User: What surface does this nanobody cover on its target, a peptidyl-prolyl cis-trans isomerase?

Target: MSNELEIIDLKVGEGKEAVKGALITTHYTGWLEDGTKFDSSIDRGNYFECVIGTGRVIKGWDQGIMGMKVGGKRKLIVPAHLAYGERKMGKIIPANSNLIFEIELFDVKTRD

Starting nanobody: EVQLVESGGGLVQAGGSLRLSCVASGIDLNLYDMAWYRQPPGNERDWVATIFLQATYYADSVKGRFTVSRDNAKNTLYLQMNSLEPEDTATYYCWDVVKDIWGQGTLVTVSS

Predicted structure:
């Protein structure tokens, strides 16, 4: 029994590709399945930078952003087991929450 | 493996301030999804604050008094606690939400 990550390219980018271990620069918005917005880097006006593909963010991000190109935008529908599972994030994200993200990729930096 | 070590606890008078640190060691860490919990004597662990990607969230009881932050260069999560009250007396734990790893805790005692 598996709920699979759903990846929807809203816009396909033409720039550098996100690969395992890359430092990426994004804007994102996240919602609960019922449509409640729980977070948005856009609302704060700051980019979010992270290393992708190495287990530092939820599995849905590590899997769903991989292969994305700069200039692109993706919608990710993340089942709970690829997010926080049964873990509750205070009062923000209930246990067993499926999450929806829209993620826009602005930069990719690799070690090369 | 990842290990988390809290420090900075101690005895402080009501109205005082403390800064707790949570230092992560082990495999290359980024502190994107981390939380602070506290366990008052004889009680369950209570949620205090979460840093989620770039967003910070707080329990109502600490909002406006506590600030969570991180320094990725030092692999350190901080909890700045101001205007401390006797009700803040607890062992404080940091939690790596993604890896489901807890620190050993640091005791904070607030005297009246």
């Amino acid at each position: 029994m598996s709920n699979e990550l759903e990846i929807i390219d809203l816009k396909v980018g033409e720039g550098k590709e996100a690969v395992k271990g890359a430092l990426i620069t994004t804007h994102y918005t996240g919602w609960l399945e019922d449509g409640t917005k729980f977070d948005s880097s856009i609302d704060r006006g700051n980019y979010f930078e992270c290393v992708i593909g190495t287990g530092r963010v939820i599995k849905g991000w590590d899997q769903g952003i991989m292969g994305m190109k700069v200039g692109g935008k993706r919608k990710l529908i993340v089942p709970a087991h690829l997010a926080y599972g049964e873990r509750k994030m205070g009062k923000i994200i209930p246990a067993n929450s499926n999450l929806i993200f829209e993620i826009e990729l602005f930069d990719v930096k690799t070690r090369d | 493996e990842v290990q988390l070590v809290e420090s900075g606890g101690g005895l402080v008078q009501a109205g005082g301030s403390l800064r707790l640190s949570c230092v992560a060691s082990g495999i290359d860490l980024n502190l994107y999804d981390m939380a602070w919990y506290r366990q008052p004597p004889g009680n369950e662990r209570d949620w205090v604050a979460t840093i989620f990607l770039q967003a910070t969230y707080y329990a109502d009881s600490v909002k406006g008094r506590f600030t969570v932050s991180r320094d990725n260069a030092k692999n350190t999560l901080y909890l700045q606690m101001n205007s401390l009250e006797p009700e803040d007396t607890a062992t404080y734990y940091c939690w790596d939400v993604v890896k489901d790893i807890w620190g050993q805790g640091t005791l904070v005692t607030v005297s009246s």

Advisor: It covers an aromatic patch formed by the target's Tyr28, Phe38, Phe48, Trp61 and Tyr84, plus loops around Arg56 and from Arg87 to Ile93. Numbering is sequential along each chain. All structures and outcomes here are computed, and none has been confirmed by experiment.

User: The binder's Val97, in CDR3, lies against the target's Tyr84 and Met89, its backbone hydrogen-bonded to Arg87. Hypothetically, would V97D make binding worse or better?

Advisor: Worse, by prediction, and the variant cannot be placed reliably. Burying a charge against these largely nonpolar neighbours is probably costly.

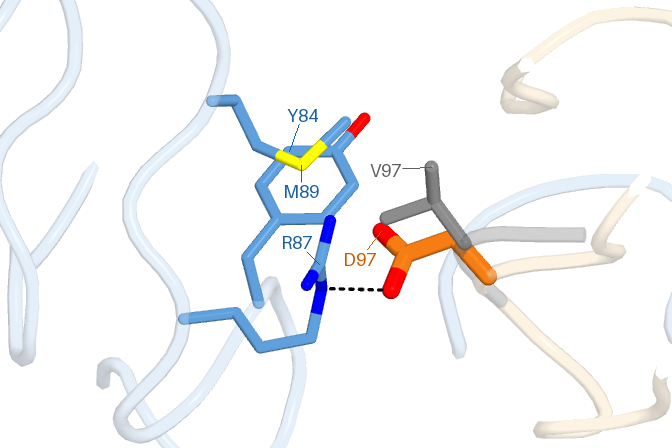
V97D near Tyr84, Arg87 and Met89, with the old side chain gray, the new one orange and target residues blue. The close-ups each come from a single predicted structure, whose polar contacts are dashed; the text follows the consensus of the predictions, so the two can differ.

User: Tyr57, in CDR2, hydrogen-bonds to the target's Phe38 backbone and touches Ile92, while Val98, in CDR3, meets target Val57. Say whether Y57K with V98D raises predicted binding.

Advisor: It doesn't; it lowers it, leaving the pose uncertain. Both put charges beside hydrophobic groups, so either could be responsible.

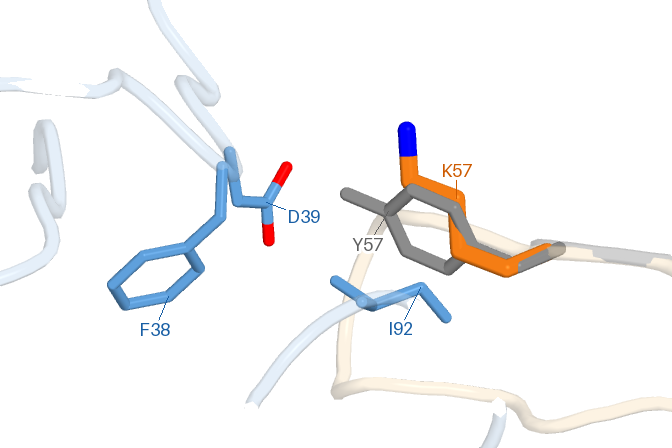
Y57K, laid onto the earlier pose, near target Phe38, Asp39 and Ile92.

User: Gln54, in CDR2, hydrogen-bonds to the target's Tyr47 backbone and rests on Phe48. Is a variant pairing Q54T with Y57M a weaker or stronger partner?

Advisor: Apparently neither, in the model. Thr54 trades the Tyr47 bond for bonds to target Tyr28 and Arg44, while Met57 keeps Ile92 but loses Phe38. Gains and losses may cancel, and the starting design stays.

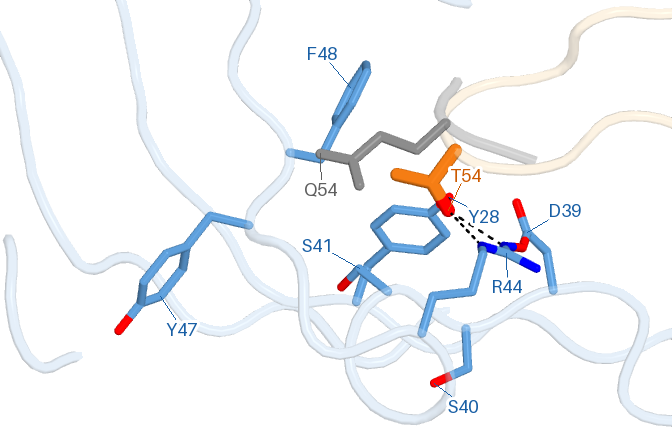
Q54T near target Tyr28, Arg44, Tyr47 and Phe48.

User: Would Q54F, at that same site by target Tyr47 and Phe48, make binding worse or better?

Advisor: The prediction is worse, with no dependable pose. A rigid ring may be too bulky here, and it cannot make glutamine's hydrogen bond.

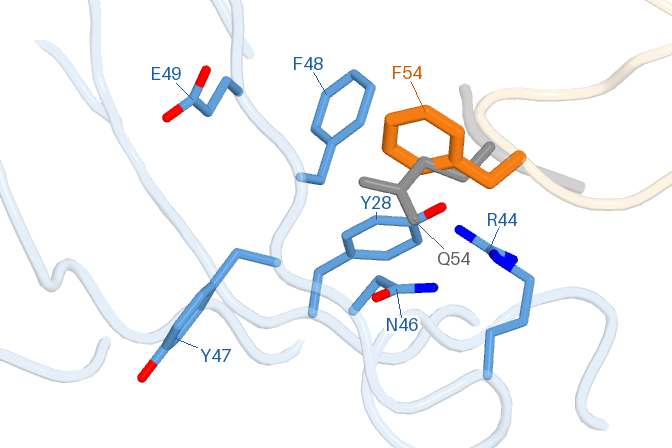
Q54F near target Tyr28, Arg44 and Phe48.

User: Say whether Q54G raises predicted binding when combined with V98I, at the contact with target Val57.

Advisor: It does, and this becomes the best design so far. Gly54 only grazes target Arg44 and Phe48, Ile98 reaches Ile58 as well as Val57, and the binder's Tyr32 gains a hydrogen bond to the target's Val51 backbone. Less crowding or fuller hydrophobic packing could explain it; this step cannot separate them.

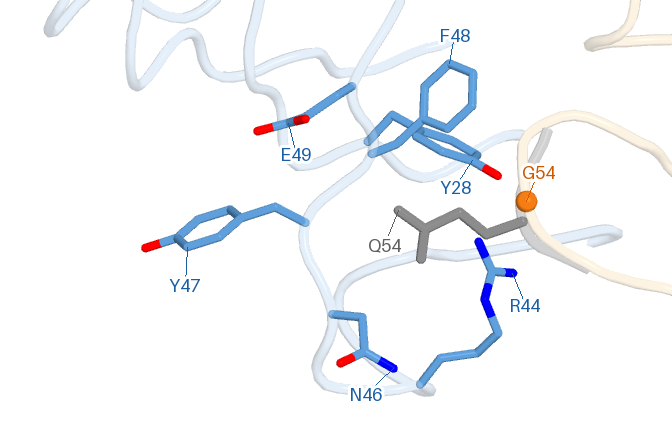
Q54G near target Tyr28, Arg44 and Phe48.

User: Leu29, in CDR1, brushes target Arg56, and Phe52, in CDR2, contacts Phe38, Asp39, Tyr84, Met89 and Ile93. Does L29S with F52L give a weaker or stronger partner?

Advisor: Stronger, the model suggests, so both carry forward. Ser29 still only brushes Arg56, and Leu52 keeps just Tyr84 and Met89. The binder's Trp47 gains target Ile92 and Trp95 gains Met89, though Asp100 leaves Arg87. Perhaps the target's loop settles closer, but neither substitution can be credited alone.

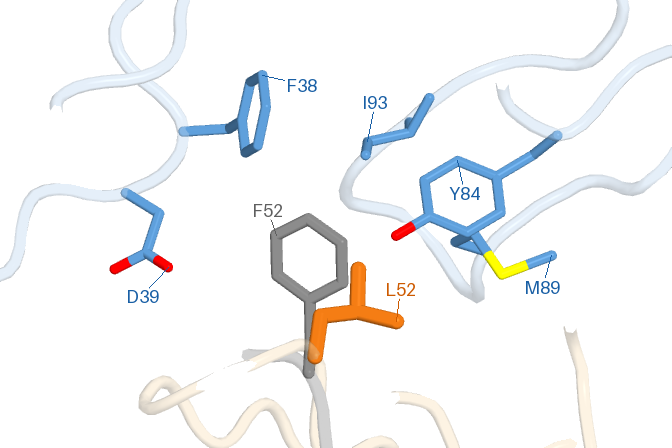
F52L near target Phe38, Tyr84, Met89 and Ile93.

User: Tyr32, in CDR1, sits against the target's Phe48, Cys50, Arg56 and Val57 and bonds to the Val51 backbone. Would Y32F make binding worse or better?

Advisor: Worse, as computed. Phe32 loses the Val51 bond and the Val57 contact, suggesting that the hydroxyl anchors the ring.

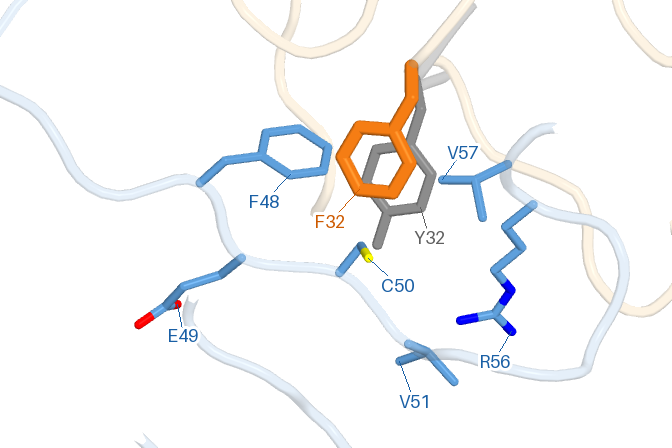
Y32F near target Phe48, Cys50, Val51, Arg56 and Val57.

User: Say whether V97I, against target Tyr84 and Met89, raises predicted binding.

Advisor: It doesn't; binding is flat, so valine stays. Ile97 keeps the same contacts, including the backbone bond to Arg87, and its extra carbon seems merely tolerated.

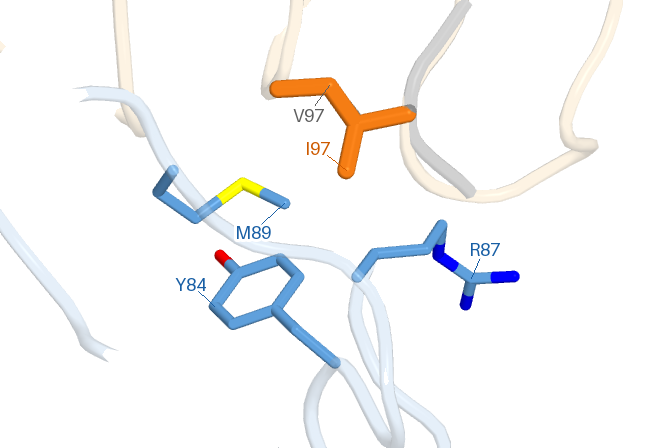
V97I near target Tyr84, Arg87 and Met89.

User: In CDR2, Leu53 nestles among the target's Tyr28, Phe48 and Trp61, while Ala55 skims Tyr28, Asp39 and Arg44. Is the L53F, A55I variant weaker or stronger?

Advisor: Much weaker, by prediction. Phe53 additionally reaches target Phe101 and Ile55 presses on Asp39 and Arg44, but a backbone bond from the binder's Gly54 to Arg44 disappears. Added bulk at either position may displace the loop.

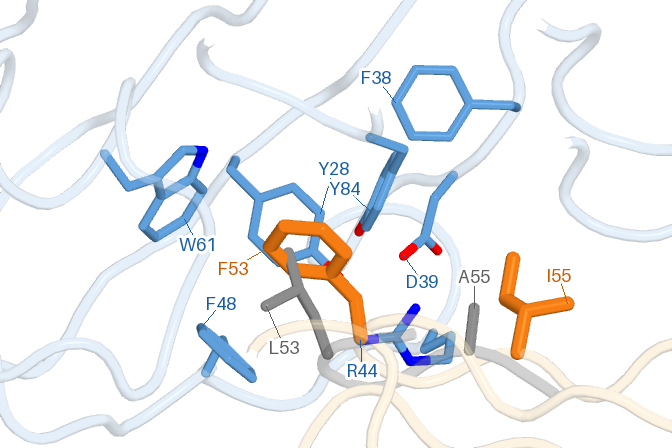
L53F and A55I near target Tyr28, Asp39, Arg44, Phe48 and Trp61.

User: Leu31, in CDR1, makes no lasting contact with the target. Would L31G make binding worse or better?

Advisor: Far better, in the model, making this the best design so far. Gly31 hardly meets target Arg56, but its neighbours rearrange: Ser29 lies against Arg56, and the backbones of Asn30 and Tyr32 hydrogen-bond to it, while Asp28 gives up its salt bridge there. Glycine probably permits a loop shape that leucine disfavors.

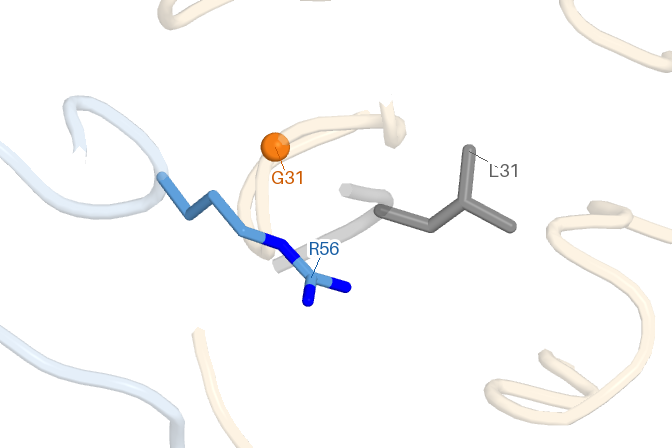
L31G near target Arg56, with the old binder laid onto the new pose.

User: Gly31 lies at the edge of target Arg56, and Gly54's backbone now bonds to Tyr28 and Arg44. Say whether G31Y with G54Q raises predicted binding.

Advisor: It doesn't; it lowers it sharply. Gln54 contacts target Arg44, Tyr47 and Phe48, but Gly54's backbone bonds are gone. Tyr31 adds little, and Tyr32 loses its backbone bond to Arg56. Both loops may rely on glycine's compactness, though their shares are unresolved.

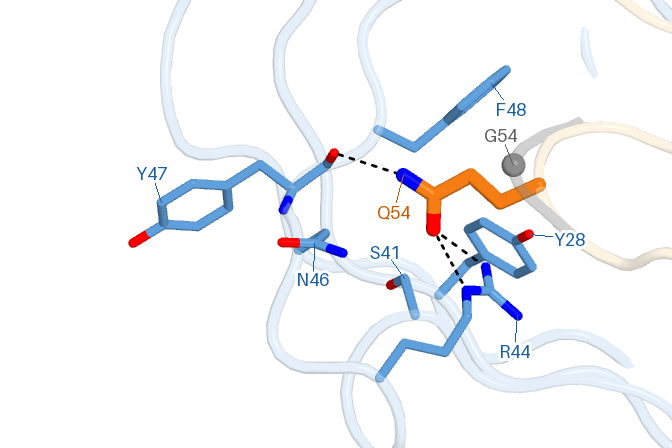
G54Q near target Tyr28, Arg44, Tyr47 and Phe48.

User: Tyr32 now has that Arg56 bond alongside its ring contacts and its bond to target Val51. Is Y32R a weaker or stronger partner?

Advisor: Much weaker, it appears from the model. Arg32 bonds to the target's Glu49 backbone but loses Cys50 and Val51, and the binder's Ser29 and Asn30 release Arg56. A flexible, positive side chain beside Arg56 is probably a poor substitute for the ring.

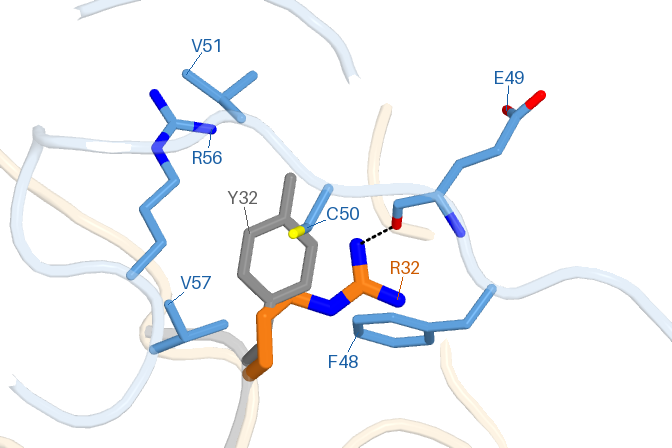
Y32R near target Phe48, Glu49, Cys50, Val51 and Arg56.

User: Ser29 rests on target Arg56, and Tyr32 spans Phe48 to Val57. Would S29F with Y32S make binding worse or better?

Advisor: Far worse, as computed. Phe29 finds no stable contact, and Ser32 has only a hydrogen bond to Arg56. Losing the ring is a plausible cause, though Phe29 may contribute.

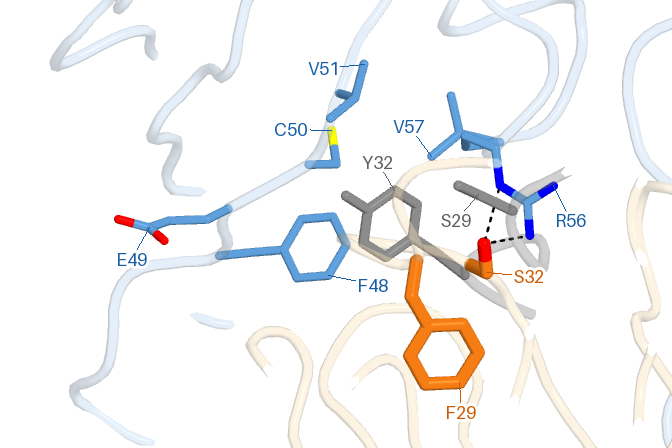
Y32S and S29F near target Phe48, Cys50, Arg56 and Val57.

User: Ala55 now sits against target Asp39. Say whether A55V raises predicted binding.

Advisor: It doesn't; it lowers it greatly. Val55 still touches Asp39, so the contacts don't explain the drop. A branched side chain may not fit this turn, which would also be consistent with the earlier A55I variant.

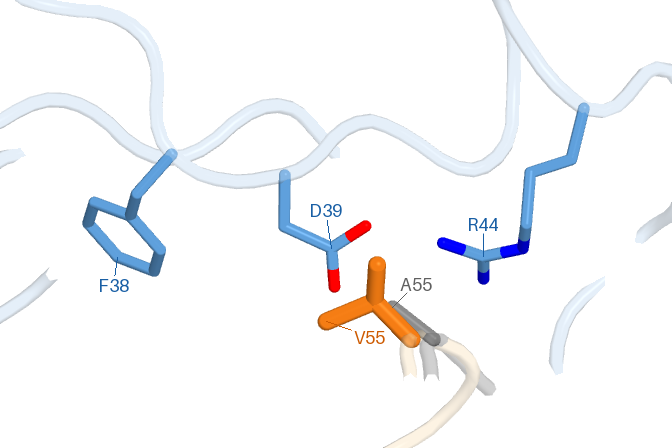
A55V near target Phe38, Asp39 and Arg44.

User: Leu52 now only skirts the target's Tyr28, Asp39, Tyr84, Met89 and Ile93, as Gly31 does Arg56. Is G31L with L52I weaker or stronger?

Advisor: Weaker, by prediction. Ile52 contacts Met89, while Leu31 makes no lasting contact. The binder's Asp28 regains its salt bridge as Asn30 and Tyr32 lose their backbone bonds to Arg56. That reverses the L31G rearrangement, so position 31 is the likelier cause.

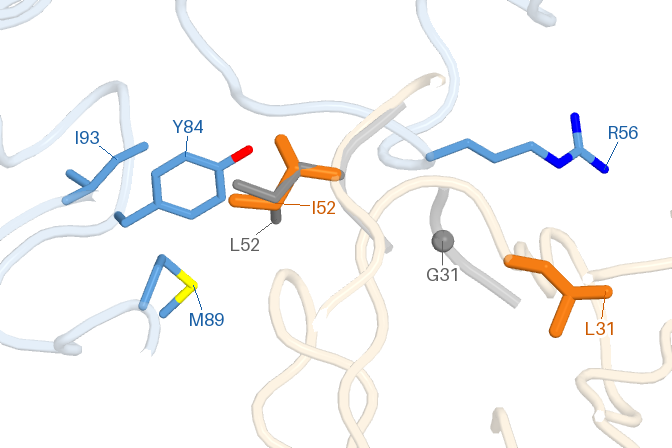
L52I and G31L near target Arg56, Tyr84, Met89 and Ile93.

User: Given Gly54's backbone bonds to target Tyr28 and Arg44, would G54E make binding worse or better?

Advisor: Worse, in the model. Glu54 leans on Phe48, loses both bonds and forms no salt bridge with Arg44. A long side chain probably holds the backbone away.

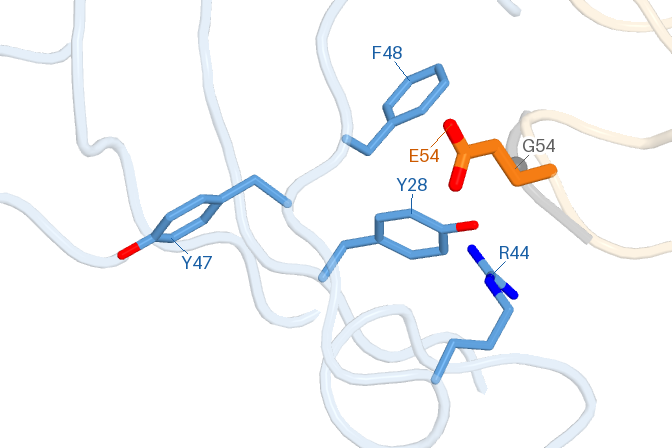
G54E near target Tyr28, Arg44 and Phe48.

User: Tyr32 covers target Phe48, Cys50, Arg56 and Val57, and Leu53 meets Tyr28, Phe48 and Trp61. Say whether Y32G with L53I raises predicted binding.

Advisor: It doesn't; it falls steeply. Gly32 retains only the backbone bond to Arg56, whereas Ile53 keeps leucine's partners and adds Phe101. The missing ring looks the likelier cause, but Ile53 is untested alone.

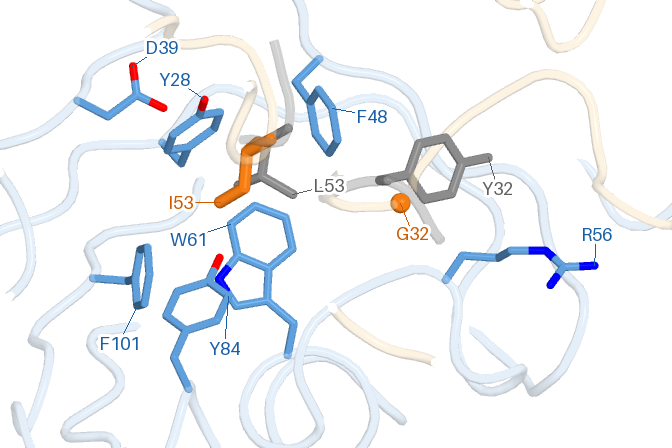
L53I and Y32G near target Tyr28, Phe48, Arg56, Trp61 and Phe101.

User: Gly31 borders target Arg56, and Tyr57 bonds to the Phe38 backbone and touches Ile92. Is G31K with Y57W weaker or stronger?

Advisor: Much weaker, as computed. Trp57 contacts Asp39 and Ile92 but loses the Phe38 bond. Lys31 has no steady partner, and the binder's Ser29, Asn30 and Tyr32 all loosen their hold on Arg56. That echoes the other replacements of Gly31, though tryptophan may share the cost.

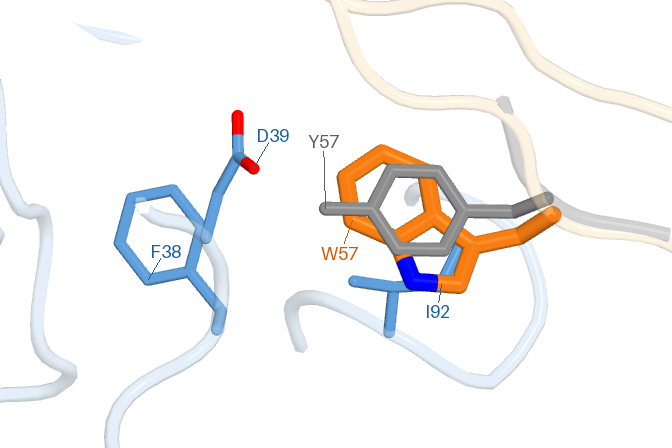
Y57W near target Phe38, Asp39 and Ile92.

User: Val97 still meets target Tyr84, Met89 and Arg87. With Gly31 now present, would V97I make binding worse or better?

Advisor: Neither, by prediction, so valine stays. Ile97 again makes the same contacts, and the extra bulk seems to add nothing.

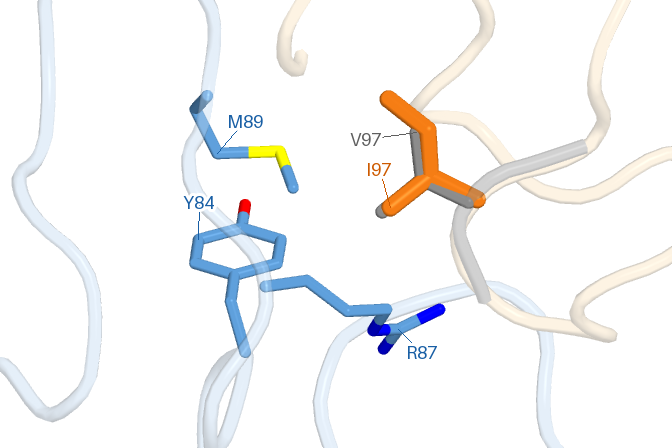
V97I near target Tyr84, Arg87 and Met89.

User: Which design is best overall, and what does this target want?

Advisor: The best carries L29S, L31G, F52L, Q54G and V98I. It is predicted to bind far better than the start, with a confidently modelled interface.

Final nanobody: EVQLVESGGGLVQAGGSLRLSCVASGIDSNGYDMAWYRQPPGNERDWVATILLGATYYADSVKGRFTVSRDNAKNTLYLQMNSLEPEDTATYYCWDVIKDIWGQGTLVTVSS

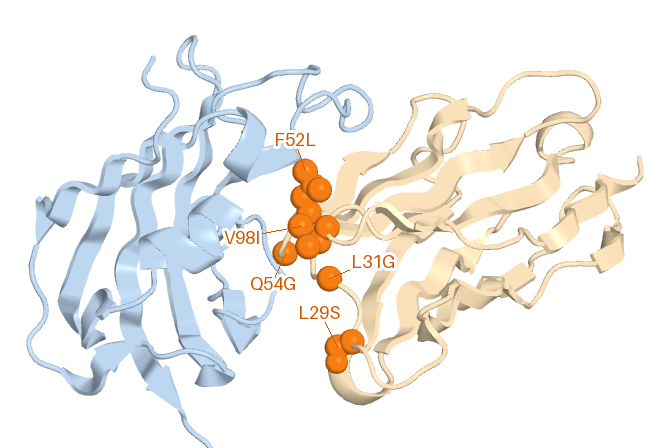
The whole final complex, with the target pale blue, the binder pale orange and side chains that differ from the start as orange spheres.

The predictions favor glycine at binder position 31, apparently letting the CDR1 backbone grip target Arg56, and tyrosine at 32, with its ring on Phe48 and Cys50 and its hydroxyl available to Val51. In CDR2 they favor Leu53 in the aromatic patch, followed by small residues: Gly54, whose backbone bonds to target Tyr28 and Arg44, and Ala55 against Asp39. In CDR3, valine or isoleucine suits position 97, against target Tyr84 and Met89.

The binder's Ser29, Leu52 and Ile98 were favored only in pairs, and Tyr57 was never changed alone. Its Asp33, Trp47, Trp95 and Asp100 contact target Tyr84 and the following loop but were never varied.

The predictions argue against replacing the binder's Gly31 or Tyr32, placing long or bulky side chains at 54, branching at 55, or putting a charge like aspartate at the hydrophobic position 97.